Q: What surface does the binder cover on this target, a putative metallo-beta-lactamase domain protein from Dothideomycetes?

Target: MSPLQASVFTSPAVPMQSPDGQPAGTWSPIACTLIHGPQSAVLINTPFTTAETASLADWIVRTIPDKTLTSIYISHGFGDFFLGLPTMRRRFPGVKVYATRLTLELMKRNMESQAFSSFVGGFPGLIDEQPSTAELAEVLPANNEINLDGEVLKAITVGQAAVPHSTILWVPSLRLAVCGTVAYGDVHQMLANVANPKGRQAWIKSIEAVEALNPMSVVPSHMKEGEIPGLCHLSNTKEYIHVFDGLISTGKVKTAKELIAAMLQRYPNRFNPGALIVSSRAAFPVKSKM

Starting minibinder: MRKKRFKAFIKALAEIVREAGKEELEELFERFVKAVDKALDDGDNFDDEEVVEEIFDGFDDLIDGLYDNDFITEQEKEVLKRWFFSILE

Modelled complex:
Amino acid sequence: MSPLQASVFTSPAVPMQSPDGQPAGTWSPIACTLIHGPQSAVLINTPFTTAETASLADWIVRTIPDKTLTSIYISHGFGDFFLGLPTMRRRFPGVKVYATRLTLELMKRNMESQAFSSFVGGFPGLIDEQPSTAELAEVLPANNEINLDGEVLKAITVGQAAVPHSTILWVPSLRLAVCGTVAYGDVHQMLANVANPKGRQAWIKSIEAVEALNPMSVVPSHMKEGEIPGLCHLSNTKEYIHVFDGLISTGKVKTAKELIAAMLQRYPNRFNPGALIVSSRAAFPVKSKM
Amino acid sequence: MRKKRFKAFIKALAEIVREAGKEELEELFERFVKAVDKALDDGDNFDDEEVVEEIFDGFDDLIDGLYDNDFITEQEKEVLKRWFFSILE
């Protein structure tokens, strides 16, 4: 029996605005996972707004009132999963933040991008402080392990998902995979970065790499409030990609509009249809029709 | 009204293109703006298939250029696309 437990915090969807102040959809809910042992705990990922990160911090204190949060692991380099770090460092002084080398490089690239203000600008007044590049994360030891109260947590780079160089945190004693962007719950997947069949197949291979660990359960990156961890997230994420790819490859759909309609008919209740719109447009760029 | 929304979006996009400082991207940006202005000047004519295709072509070319030259990341590309598509819907 493992001395470790896992608890999941689901940050709510966040309204996004365009530069004119009008609604531009929502950003998907963020799942943050707390692995806790007898004396201490490790958190996987943060949300990106100040208020939601404060709620996460309050939830951690209530969940582990007599234990120490020693580490935060960042599973991939998109800001929606690490911009809460300044709030977390303030609330948990001395906490260490870890990532793989490639994840840290992507975090830095995002922070240094000329267009980074576009992401933050979509959430006016909601992100009070950004981390400095000097304070993003430390690279994990060469073995990619975090020790939690004598138990091993292992970071594994699995490859392309919604984000390149996506990692999972494998918890062998629980047979739990905390999957980052490799697995989604009942949320429309962002396929814009796998806009062609080769990229979508690469995501499927990343899912298969997680399946090969023979997990008992999986935590996805984005999930609805009330969803729980489960193996179904791997098969459902893979099925979503197959349905999307199959509609295109069989010629059942010939435009982004047709693809959006077909996907909404198949998945009428997945959260954040804005991600589907972006994904479908990326799969049918206008110039490719010429 | 789409005119006001497109002007705000184009202003935000212009800052990204200016920071990139590449003539080729500035030319792509100008083509996108010209396509949008044509539709706006023609009474918000966003129902004309050729006009809409010209706007999408210009946007796609610019975004691809910014991304392929590492001036925007995948996440920033997603935000810019969400902004653009929200104006049309």

A: It covers a patch of loops and helices mixing nonpolar, polar and charged side chains. Binder helix 4 runs across target W27, F119 and V278, helix 1 lies beside the target's S18–Q22 loop, and helix 3 reaches target V286. Every structure and outcome here comes from a prediction model, with nothing measured in a lab.

Q: What does the mutant E53D/D57E do?

A: It ranks better and becomes the baseline. In helix 3, D53 only grazes target V286, but E57 now rests against V286 and K287. Glutamate's extra reach may outweigh the shortening at 53.

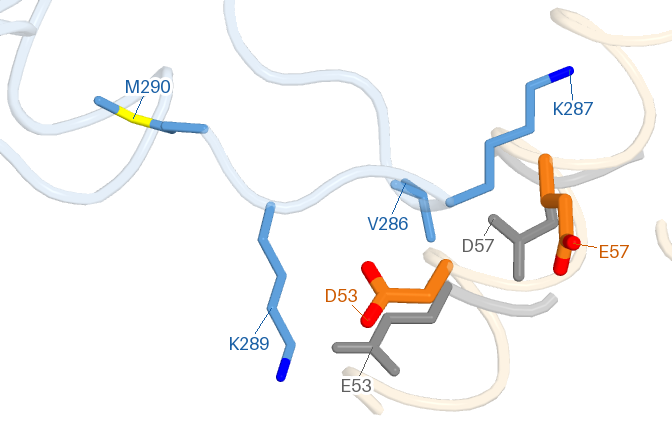
E53D/D57E near target V286 and K287, with old side chains gray, new ones orange and target residues blue. These views use one predicted model apiece and draw its polar contacts as dashes; the description keeps to bonds found in a majority of the models.

Q: And E74Q/Q75E, in helix 4?

A: That ranks far worse and is dropped. The model cannot place it confidently, so its contacts are unknown. Binder Q75 hydrogen-bonds to target D80 and the G79 backbone; an acid there might be repelled, though the substitutions are not tested separately.

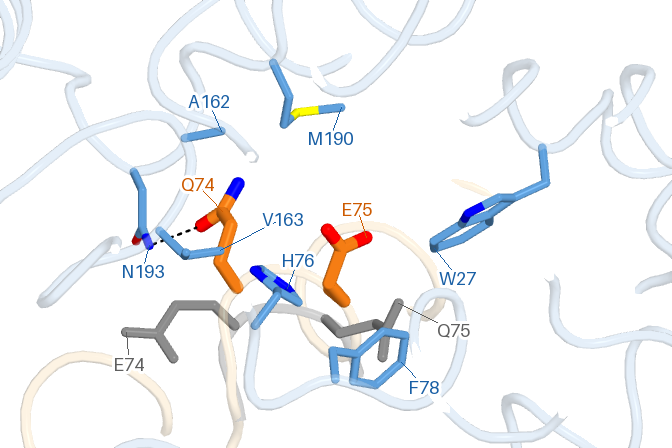
E74Q/Q75E beside target W27, F78 and N193.

Q: How does E78I/F85Y fare?

A: It ranks better, so both substitutions stay. I78 keeps the contact with target M190 while losing W27, and Y85 covers target I277, V278 and R281 as phenylalanine does. Removing a charge beside methionine plausibly helps, as might a new salt bridge from binder E74 to target R109.

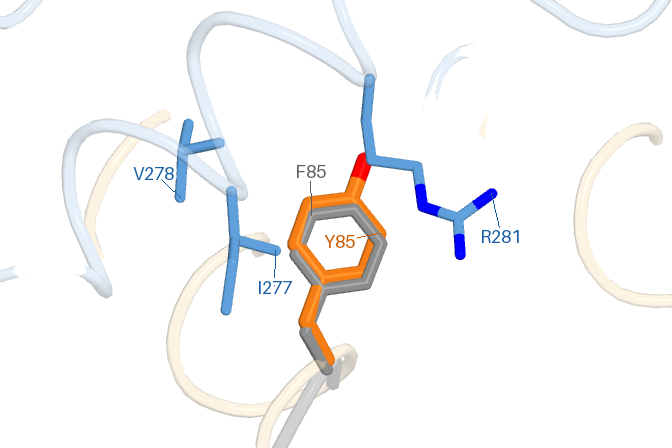
F85Y with target I277, V278 and R281.

Q: What about Y67L/R82Y?

A: The baseline moves to this mutant, which ranks better. Position 67 in helix 3 has no lasting target contact either way. In helix 4, Y82 retains arginine's contacts with target M16, G274 and V278, adds G25, W27 and M190, and hydrogen-bonds to the A275 backbone. A ring with a polar tip seems suited to this largely nonpolar site. Binder K77 also gains hydrogen bonds to target N193 and the A192 backbone.

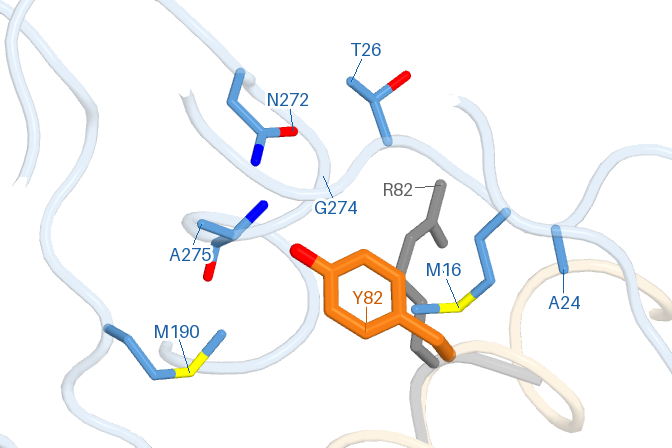
R82Y among target M16, M190, G274 and A275.

Q: What happens with R5K/A20L/E49Y/K77L?

A: It ranks far worse, and the baseline stands. In helix 1, K5 loses arginine's salt bridge to target D20 and hydrogen bonds to S18 and the P23 backbone. L77 cannot make lysine's hydrogen bonds. L20 meets target Q114 and Y49 brushes K257, apparently too little to offset the polar losses.

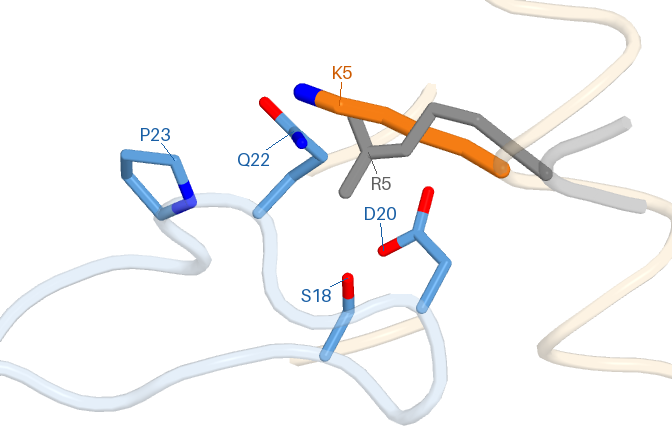
R5K beside target S18, D20, Q22 and P23.

Q: And A8Y/D70F/E74F/E76K?

A: Far worse is how it ranks, and it is discarded. No reliable placement emerges. In the baseline, binder A8 sits against target P19 and D20, and E76 hydrogen-bonds to target S113 and the F116 backbone. Added bulk or the reversed charge could disrupt that fit, but no single cause is identifiable.

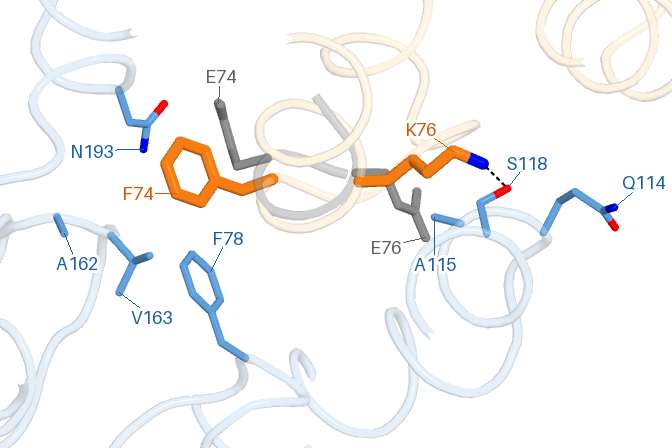
E74F/E76K near target F78, A115, S118 and N193.

Q: Does I16M/Y85M change anything?

A: It ranks about the same and is not kept. M16 in helix 1 reaches target F116 as well as A115, while M85 trades target R281 for G274 and I277, keeping V278. Flexible methionine appears to be an adequate nonpolar replacement.

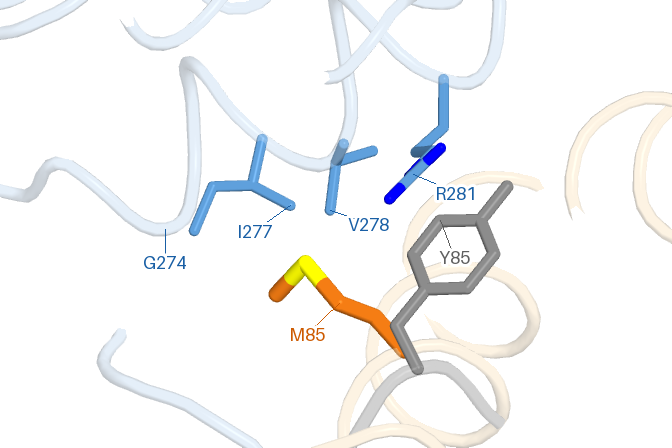
Y85M with target G274, I277, V278 and R281.

Q: How about F56D/D60W, in helix 3?

A: This one ranks worse and is set aside. D56 gives up phenylalanine's packing against target R281 and V286. W60 leans on target K287 but loses aspartate's hydrogen bond to the V286 backbone. Either loss could matter.

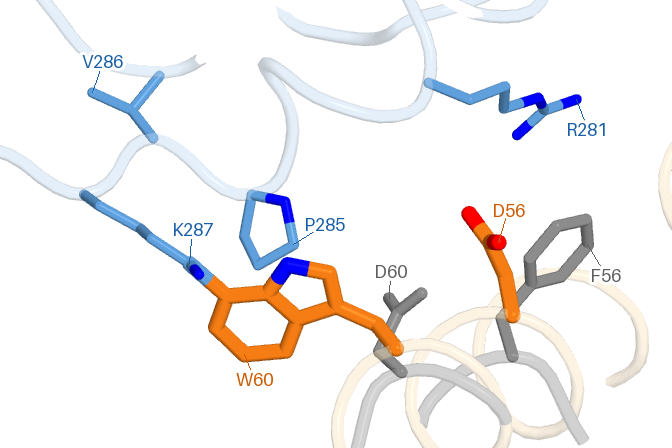
F56D/D60W near target R281, V286 and K287.

Q: Where does A12F/S86D land?

A: It ranks far worse, leaving the baseline unchanged. F12 in helix 1 adds target S118 to its P19 contact, and D86 still touches target A24, now with a charge against that nonpolar residue. Binder R5 loses its hydrogen bonds to the target loop, suggesting a shifted fit.

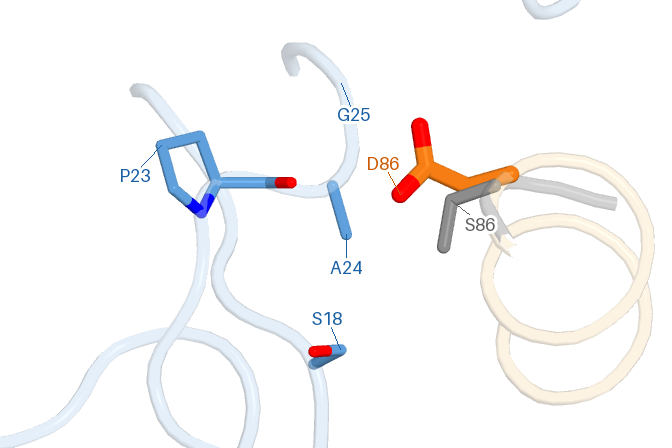
S86D beside target S18, P23 and A24.

Q: What comes of R5Y/F71M?

A: The mutant ranks far worse and goes no further. Y5 merely rests on target S18, without arginine's salt bridge or hydrogen bonds. Loop position 71 hardly meets the target either way, so position 5 is the likelier cause.

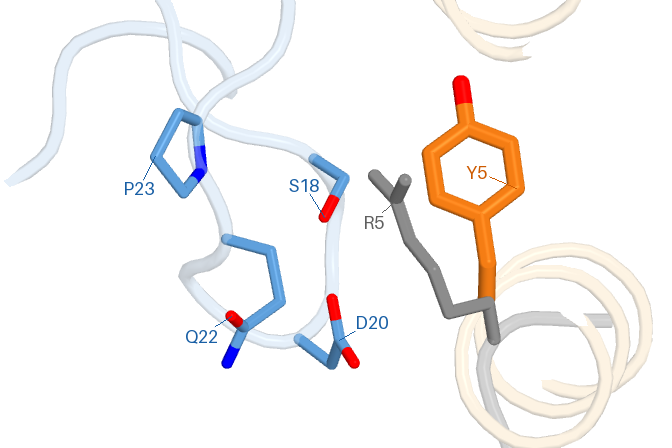
R5Y near target S18, D20 and Q22.

Q: And R5E/E74D?

A: It also ranks far worse, so the baseline holds. D74 keeps glutamate's contacts with target F78 and N193, but E5 touches only target Q22 and brings an acid near D20. With lysine and tyrosine also losing the network, arginine's branched, positive head seems important, although it is never replaced alone.

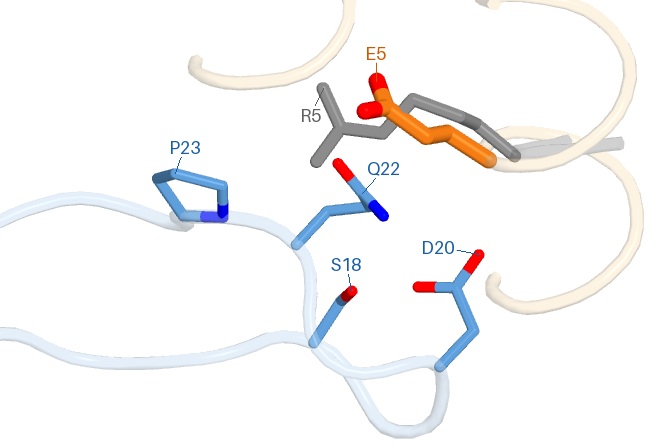
R5E near target S18, D20 and Q22.

Q: What does A12Y/F56M do?

A: The ranking is essentially level, and neither substitution is carried forward. Y12 keeps target P19 and adds hydrogen bonds to S118, while M56 preserves contact with target R281 and V286. Lost contacts from binder I16 and D60 may cancel any gain. A ring can evidently fit at 12, which casts more suspicion on S86D earlier.

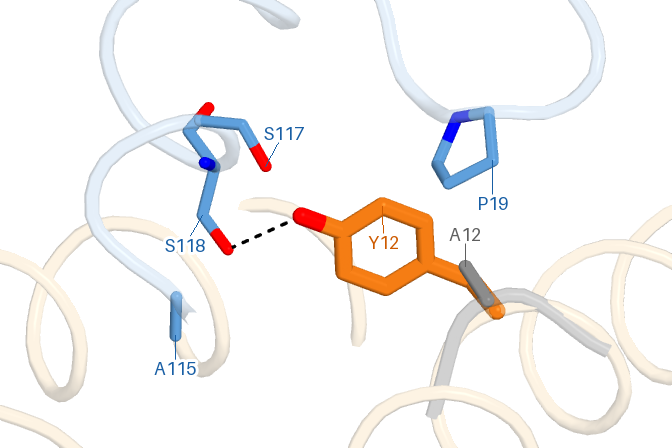
A12Y beside target P19, A115 and S118.

Q: How does F56L/E74Q/E76Q/S86A compare?

A: It ranks better and becomes the baseline. L56 holds target V286 but releases R281, which forms a salt bridge with binder E89. Q74 keeps target N193 and exchanges F78 for P164. Q76 now hydrogen-bonds to target S118 and the Q114 backbone, and A86 still meets target A24. Amides can donate hydrogen bonds as well as accept them, which may help, but credit cannot be divided. Since Q74 is tolerated here, Q75E looks the likelier problem in E74Q/Q75E.

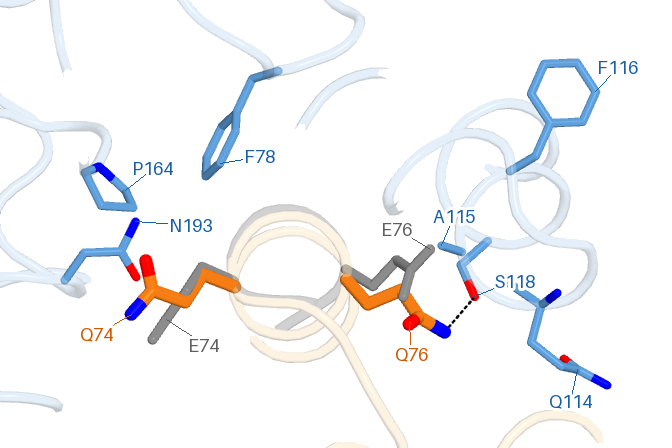
E74Q/E76Q among target Q114, S118, P164 and N193.

Q: And K77R/V79I?

A: It ranks about the same, so the baseline stays. R77 keeps the hydrogen bond to target N193 but loses the A192 backbone. I79 stays on target F119 and swaps M16 for W27. Both substitutions conserve the chemistry, which probably explains the tie.

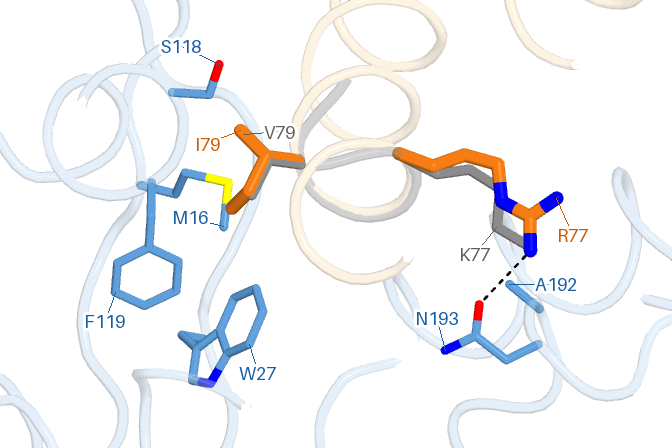
K77R/V79I near target W27, F119, A192 and N193.

Q: Which design comes out best overall?

A: The one carrying E53D/F56L/D57E/Y67L/E74Q/E76Q/E78I/R82Y/F85Y/S86A. It ranks far better than the start, with a confidently predicted interface.

Final design: MRKKRFKAFIKALAEIVREAGKEELEELFERFVKAVDKALDDGDNFDDEEVVDEILEGFDDLIDGLLDNDFITQQQKIVLKYWFYAILE

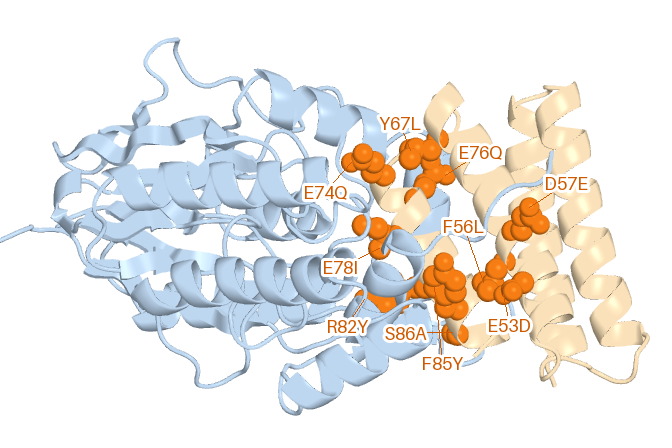
The final complex, with the target pale blue, the binder pale orange and changed side chains as orange spheres.

Q: What does this target want from a binder?

A: The predictions favor a helix 4 with nonpolar and aromatic side chains at its center: I78, V79 and Y82 over target M16, W27, F119 and M190, W83 against target P19, and Y85 on target V278. They favor glutamines at binder positions 74 to 76, a basic residue at 77 for target N193, and a small neutral one at 86. On the flanks, they favor binder R5 for target D20, and a nonpolar residue at 56 with E57 and D60 around target V286. Replacing R5, stripping the polar group from 77, or putting acids at 56, 75 or 86 all accompany worse rankings and look best avoided, though each comes bundled with other substitutions.